# Designing a nanobody against a Nonomuraea phosphopantetheinyl transferase

The target is a phosphopantetheinyl transferase from Nonomuraea: MNRWGSAMVGFAGLSRPQELVGDMRLEEVYTAAERLRSGYGRTLQHWAGRLAGKYAVLRLLGVSATAEHLGQAEVLPRPTANCAKTAVCHTGHPPAVRLAGALRAAAGPGQQIRLSLSHTDGKVLAVAVASARLPEDEDEA

The starting binder is a nanobody, numbered sequentially rather than by an antibody scheme: QLQLVESGGGLVQAGGSMRLSCAASRNILNFTTGWHRQAPGKQRELVAKIFFDDTEYADSVKGRFTISRDNTKNTVYLQMNSLKVEDTAVYYCAAEPIFTPVHYWGQGTQVTVSS

Computed backbone of the complex, before any changes:
């Protein structure tokens, strides 16, 4: 496992999410929840951001970028423990990563992945960092 | 599925300049694109590559060559200044999708630098 992974994905001038994934199947790369939530945007920014997050995670874990592996790194906004506890969110919901299959095995049980997304000029930059799992993060299923 | 067509090569005197162009048959936004070259009897080597603002150059061409890309025209350029005889080679356009290790290559264009 590397200390961090990063990726950049462009979306400007593209009109369909399939253009982001080339010959890969969209349903393999994105979970149903990701496709539903990504479809609300007027641009492909959310699609590109989740894809950048997936690729950053694969680079962090040293796992090859196949459609199957990309689909095993689910990227969705999630409330923080404080936000869920108080029912009042003072900040937006940050992106979170949920791992399945080979990616979960590659990460190991004592690690969690933290993800940061930012965008500019029709592209999204993602950075993924592994850290020790904290007690409050373990209440997620 | 991606076709790359180079143009702009030819004969030039040492110290001169030349611009190569590479037209892609489809959108190349999420491709790393660039130029490689192969001199007679040598292995193909990277010259320059570009993805958004990220550029990389071979040490032998830094400061003399500039890569650029126009995504609206699906075209990659190589501006070559202060050319040397050792820059003589066939120059190949290359493109690689950011998610797969598949490389697409153009047919090559000859650049000959005379003394």
């Amino acid at each position: 496992m590397n200390r961090w992974g990063s990726a950049m994905v462009g979306f400007a001038g593209l009109s369909r999410p399939q253009e982001l994934v080339g010959d890969m199947r969209l349903e393999e790369v994105y979970t149903a929840a990701e496709r539903l939530r990504s479809g609300y945007g007027r641009t492909l920014q959310h699609w590109a951001g989740r894809l950048a997050g997936k690729y950053a995670v694969l680079r962090l874990l040293g796992v090859s970028a196949t459609a199957e592996h990309l689909g095993q790194a689910e990227v969705l906004p999630r409330p923080t423990a404080n936000c869920a506890k108080t029912a009042v969110c003072h900040t937006g919901h940050p992106p979170a990563v949920r791992l399945a299959g080979a990616l979960r095995a590659a990460a190991g049980p004592g690690q969690q992945i933290r993800l940061s997304l930012s965008h500019t000029d029709g592209k999204v930059l993602a950075v993924a960092v592994a850290s020790a799992r904290l007690p409050e993060d373990e209440d997620e299923a | 599925q991606l076709q790359l067509v180079e143009s702009g090569g030819g004969l030039v005197q040492a110290g001169g300049s030349m611009r190569l162009s590479c037209a892609a048959s489809r959108n190349i936004l999420n491709f790393t694109t660039g130029w490689h070259r192969q001199a007679p009897g040598k292995q193909r080597e990277l010259v320059a590559k570009i993805f958004f603002d990220d550029t990389e150059y071979a040490d032998s061409v830094k400061g003399r060559f500039t890569i650029s890309r126009d995504n609206t025209k699906n075209t990659v350029y190589l501006q070559m200044n202060s050319l040397k005889v050792e820059d003589t080679a066939v120059y190949y356009c290359a493109a690689e999708p950011i998610f797969t290790p598949v490389h697409y290559w153009g047919q090559g264009t000859q650049v000959t630098v005379s003394s």

All structures and changes in binding described here come from computer predictions, not laboratory measurements.

## The CDR loops along the target's A7–G10 strand

What do N30S, F52S, D53N and I98L together do to binding? They cause a steep predicted decline from the template, the best design so far and for now the starting one. In the template, binder N30 hydrogen-bonds to the backbone of target G10, and binder F52 rests against target M8, G10 and K123. The mutant has no reliable pose, so its contacts are unknown, but serines may be too short for either job.

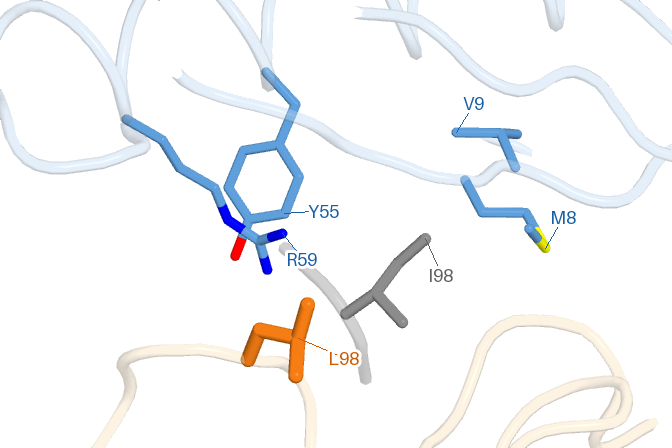
I98L is overlaid on the template's pose near target M8, V9, Y55 and R59, with the old side chain gray, the new one orange and the target's residues blue. Throughout, dashed lines are the polar contacts of just the one model drawn; a bond that most other predictions lack is treated as absent in the text.

Suppose the binder takes N27I, L29N, I98F and F99D: what happens to binding? It is predicted to weaken. Binder L29 lies against target G10, F11 and L14, and binder F99 against target V9, M24, L51 and Y55. An amide and a carboxylate probably suit these largely nonpolar surfaces poorly, though the mutant's placement is too uncertain to confirm it.

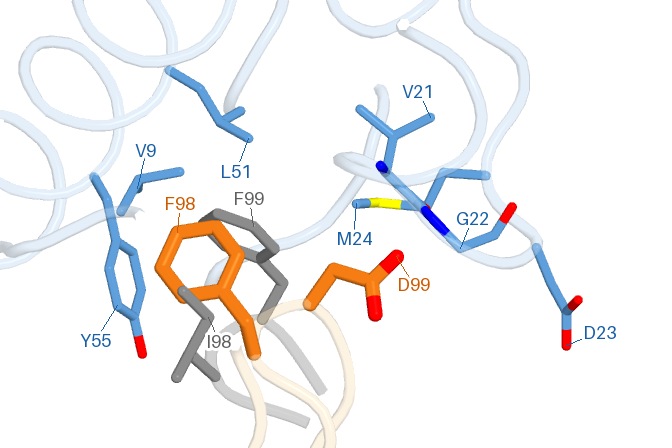
F99D and I98F are overlaid on the template's pose near target V9, M24, L51 and Y55.

Does a mutant with L29V, F52D, I98V and F99I bind less well than the template? Yes, far less well in the prediction. It gives up the rings that meet target M8 and Y55, and no dependable pose emerges. Every new side chain is smaller, so lost packing is a plausible cause.

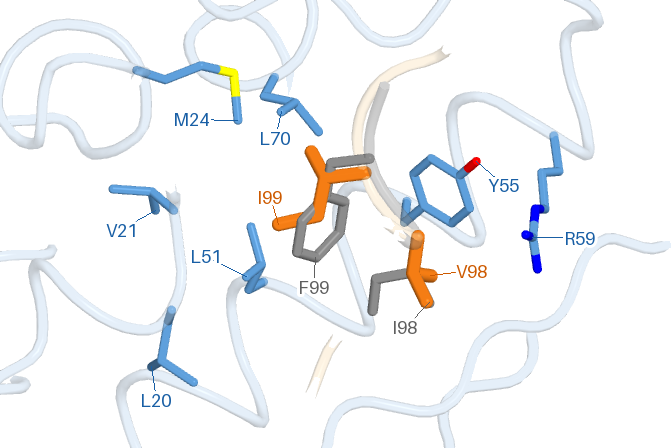
F99I and I98V are shown with target residues including M24, L51 and Y55.

What is the verdict on L29I? It is predicted to be beneficial, and this mutant becomes the template. Binder I29 keeps leucine's contacts with target G10 and L14 and meets A12 in place of F11. Isoleucine is the same size but branches nearer the backbone, so the gain probably reflects a better fit where the target's strand runs into a loop.

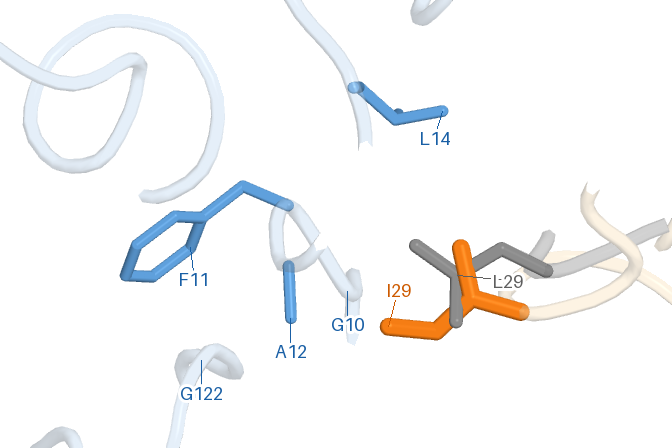
L29I is shown with target G10, F11, A12 and L14.

Briefly, how do I29Y and N30M affect binding? They are predicted to impair it severely, and the mutant cannot be placed with confidence. Tyrosine may be too bulky for the space beside target G10, A12 and L14. Methionine also lacks the amide with which binder N30 can bond to the target's backbone, and either change could be responsible.

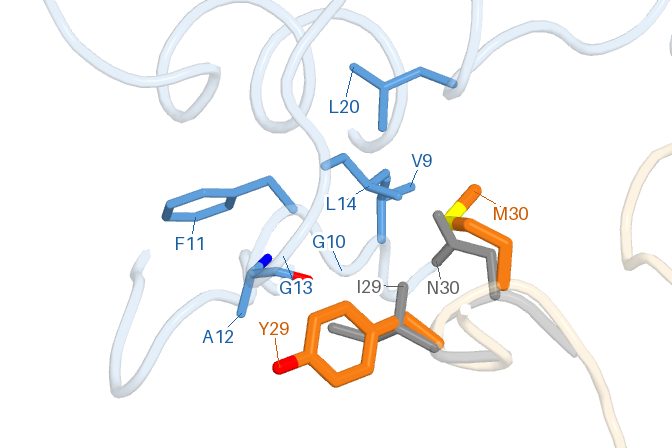
N30M and I29Y are overlaid on the template's pose near target G10, A12 and L14.

## CDR3 and the surface around target Y55

What effect does H103S have on binding? None is predicted, so the template keeps H103. Neither histidine nor serine makes a lasting contact with the target here, which probably explains the tolerance.

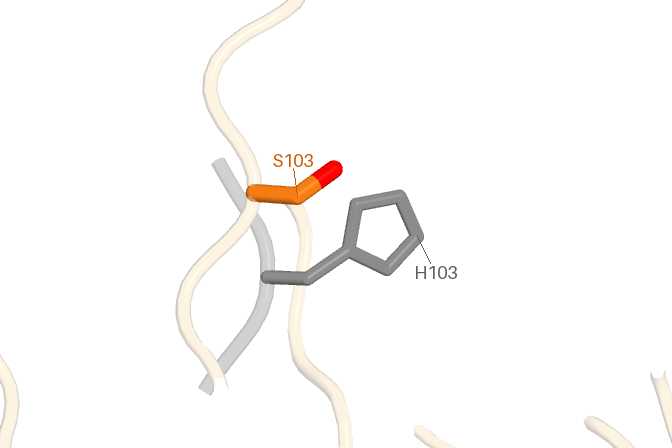
H103S is shown with no target residue near enough to draw.

If F99Y is introduced, what becomes of binding? Little change is expected, and the template keeps F99. The phenylalanine sits against target V9, L51 and Y55, whereas the tyrosine lies against target V21 and G22. With a hydroxyl added, the ring seems to trade one patch for another of similar value.

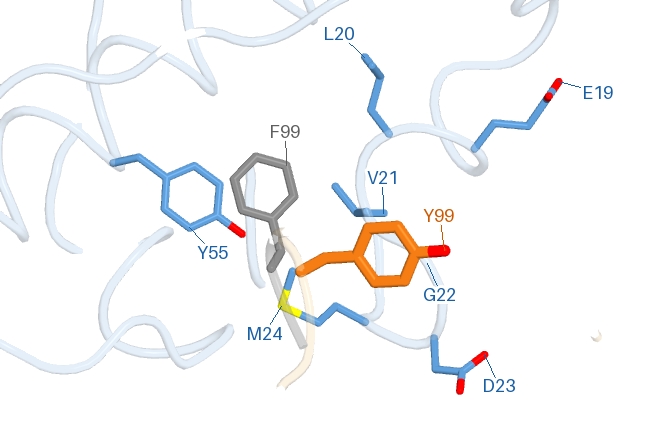
F99Y is shown with target residues including V21, G22 and Y55.

## CDR1, CDR2 and CDR3 around target M8 and G10

Is binding weaker with N27H, I29L, N30R and F52W? Yes, it is computed to be much weaker, with no trustworthy pose. In the template, binder N27 hydrogen-bonds to the backbone of target A12 and G13, as binder N30 does to that of G10. Larger side chains may disrupt those bonds, and tryptophan may crowd target M8. I29L also undoes the earlier gain.

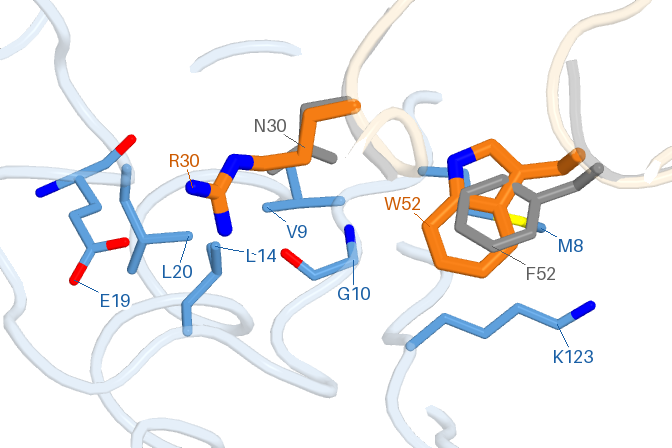
F52W and N30R are overlaid on the template's pose near target M8, G10 and K123.

How should F52V with F99L be judged? The pair is predicted to be highly detrimental. Binder F52 covers target M8, G10 and K123, and binder F99 covers target V9, L51 and Y55, but where their replacements sit is unresolved. Both replacements are still hydrophobic, which suggests that at least one site also needs the reach or flat face of a ring.

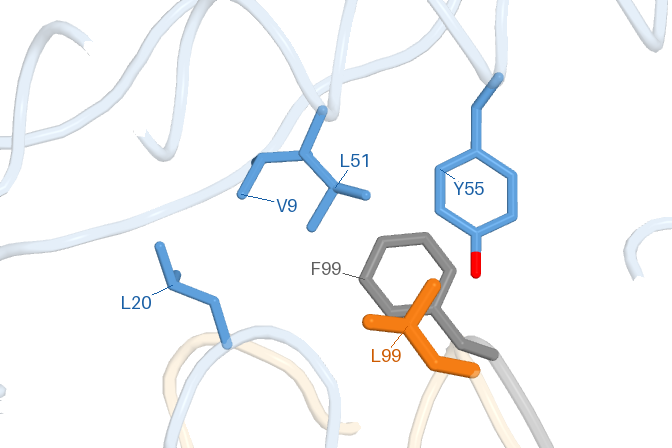
F99L is overlaid on the template's pose near target V9, L20, L51 and Y55.

In short, what do N27Y, I29Q, N30Q and F51L do to binding? They sharply reduce it in the prediction, leaving the pose in doubt. The mutant changes both asparagines that bond to the target's backbone, makes binder position 29 polar and removes a ring from beside target M8. Glutamine keeps the amide of binder N30 but may hold it too far out, although the other mutations could equally explain the loss.

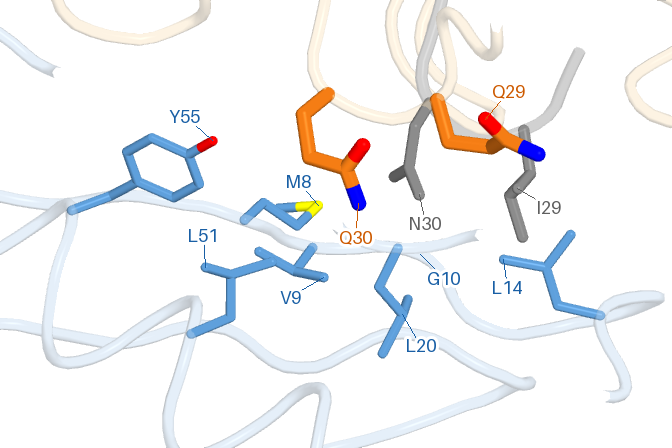
I29Q and N30Q are shown with target residues including V9, G10 and L14.

What phrase sums up binding after N30L, F51K, F52S and F99Y? A large predicted loss, with no credible pose. F99Y is tolerated alone, so suspicion falls on the others. Leucine's side chain cannot hydrogen-bond to target G10, and binder CDR2 loses the rings that lie against target M8.

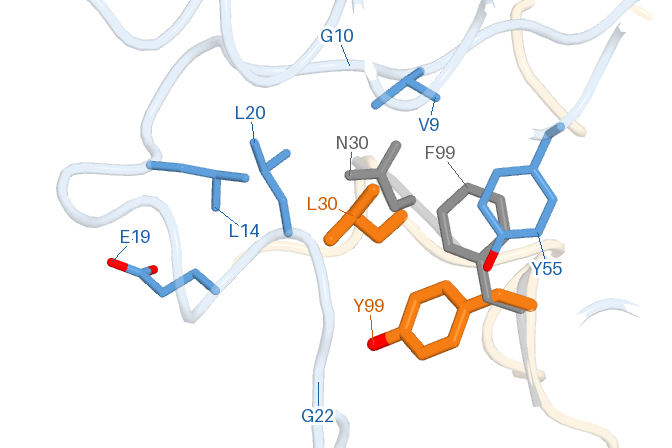
F99Y and N30L are overlaid on the template's pose near target V9, G10 and Y55.

## The flanks of the interface, near target D23 and K123

Suppose V102Q is made: how does binding respond? It is expected to stay about the same, and the mutation is not kept. Neither valine nor glutamine engages the target steadily from this CDR3 position, so there seems to be little to gain or lose in the swap.

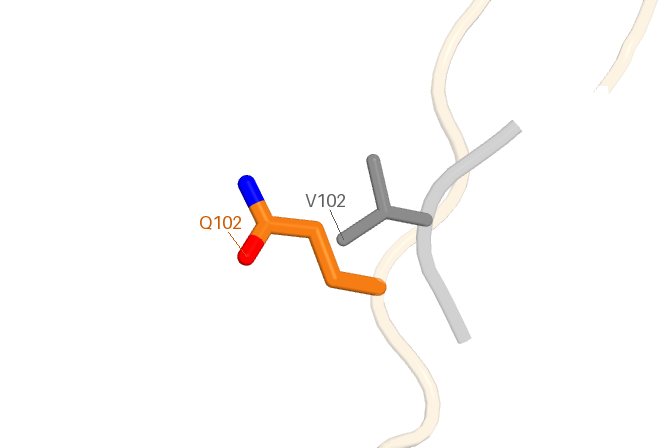
V102Q is shown with no target residue within drawing range.

Does the F52Y and D53Y mutant bind more weakly than the template? Yes, it is modelled as far weaker, and its position on the target is uncertain. In this template, binder D53 forms a salt bridge with target K123, which a neutral tyrosine cannot replace. The new hydroxyl at binder position 52 may also fit badly against target M8 and G10.

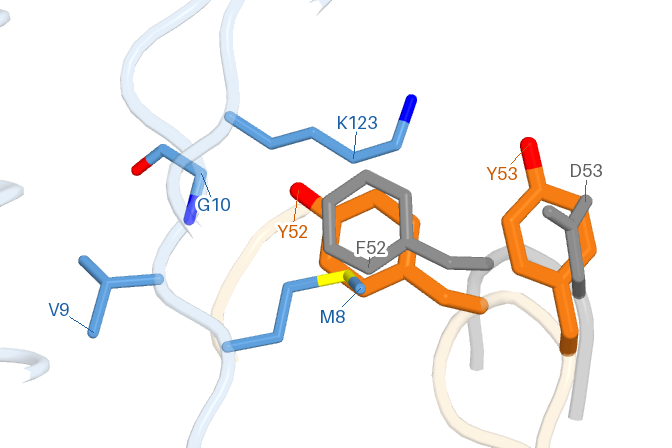
F52Y and D53Y are shown with target M8, V9, G10 and K123.

What is the verdict on F51R, D53E, F99Y and V102K together? The predicted effect is beneficial, and all four pass into the new template. Binder E53 preserves the salt bridge to target K123, and binder K102 forms one with target D23, where valine had no steady partner.

Where binder F99 met target V9, L51 and Y55, Y99 lies against target A7, M8, Y55 and R59 and hydrogen-bonds to the M8 backbone. This differs from its placement in the lone F99Y mutant, so context appears to matter. Binder F52 also gains contact with target V9. Binder R51, however, gives up packing against target M8 and sits near the like charge of target R59. The new polar bonds may outweigh that repulsion, but no single mutation can be credited.

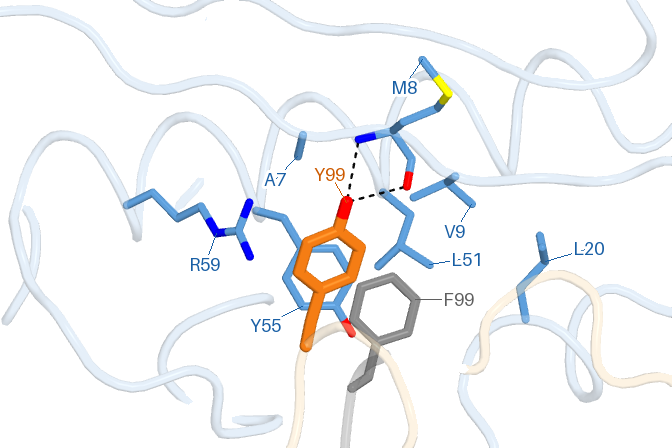
F99Y is shown with target residues including A7, M8, Y55 and R59.

## CDR3 and CDR1 near target M24, Y55 and A65

Briefly, what does T100F do for binding? It has essentially no predicted effect, so the template keeps T100. The threonine only grazes target A65, while phenylalanine rests against target M24. Binder Y99 meanwhile loses its packing against target M8, which may cancel the benefit.

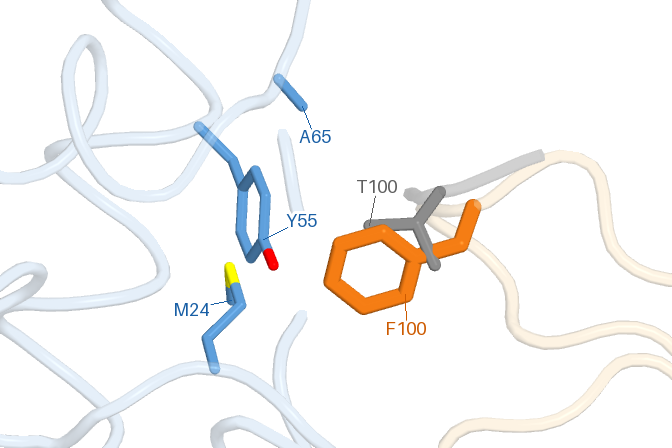
T100F is shown with target M24, Y55 and A65.

What follows from P97H and P101K? A large predicted improvement, and the template takes both. Neither proline has a steady target contact. Binder H97 now leans against target Y55, while binder K101 still has no stable partner.

Other changes appear farther away. The backbone of binder Q1 hydrogen-bonds to target D23, binder R26 forms a salt bridge with that same aspartate, and binder N27 bonds to the backbone of target E19. Binder R51 is no longer close to target R59, though binder N30 and F52 lose packing against target G10 and V9 respectively. Proline restricts the backbone, so replacing it may let CDR3 relax and the whole binder reseat. The share of each mutation is unknown.

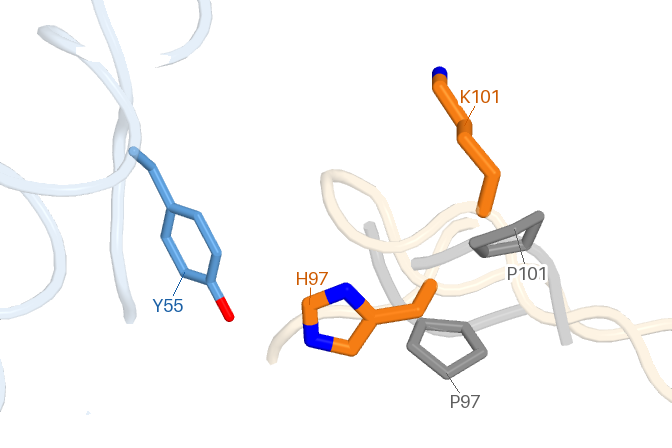
P97H and P101K are shown with target Y55.

If R26H, I29V, Y99M and T100L are introduced, what happens to binding? It is predicted to weaken, so the template stands. Binder H26 loses the salt bridge to target D23. Binder M99 still meets target A7, Y55 and R59 but loses the packing and hydrogen bond at M8. These losses plausibly dominate, along with lost packing of binder H97 on target Y55 and binder N30 on target V9.

Packing elsewhere apparently does not compensate. Binder V29 trades target F11 for L14, binder L100 settles against target Y55 and A65, which threonine only brushes, and binder F52 gains target G10.

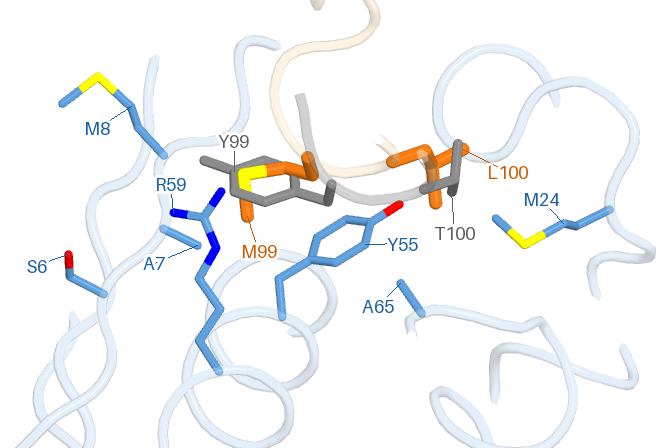
Y99M and T100L are shown with target residues including A7, M8, Y55, R59 and A65.

## The whole interface

The best design overall carries L29I, F51R, D53E, P97H, F99Y, P101K and V102K. It has a confidently modelled interface and is predicted to bind far better than the starting nanobody.

Its sequence is: QLQLVESGGGLVQAGGSMRLSCAASRNIINFTTGWHRQAPGKQRELVAKIRFEDTEYADSVKGRFTISRDNTKNTVYLQMNSLKVEDTAVYYCAAEHIYTKKHYWGQGTQVTVSS

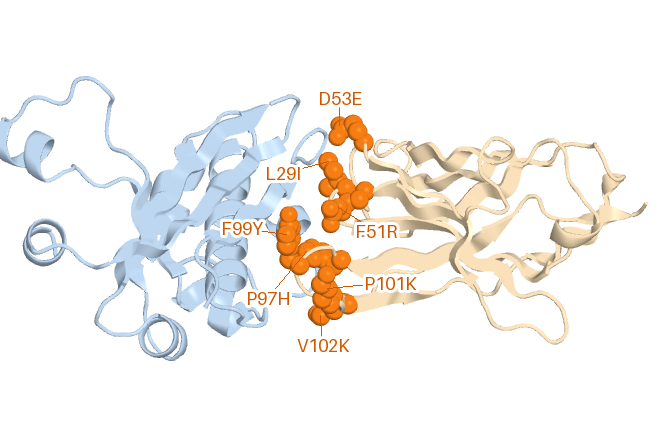
The final complex shows the target in pale blue and the binder in pale orange, with side chains that differ from the start as orange spheres.

The predictions favor a binder that covers the target's A7–G10 strand with nonpolar side chains and hydrogen-bonds to its backbone. On the binder, that means isoleucine at 29, asparagine at 30, phenylalanine at 52 and an aromatic ring at 99, where tyrosine can bond to target M8 while resting against target Y55.

Around this core, they favor complementary charges: an acid at binder position 53 for target K123, and arginine at binder position 26 for target D23. Binder Q1 and N27 add hydrogen bonds. In CDR3, H97 and K101 together are preferred to prolines, while the single mutations at 100, 102 and 103 make little difference.

The predictions argue against replacing binder N30 or F52, since every mutant that does so fares far worse, although neither is ever changed alone. With the same caution, they disfavor bulky or polar side chains at binder position 29, loss of the acid at 53, and nonaromatic residues at 99.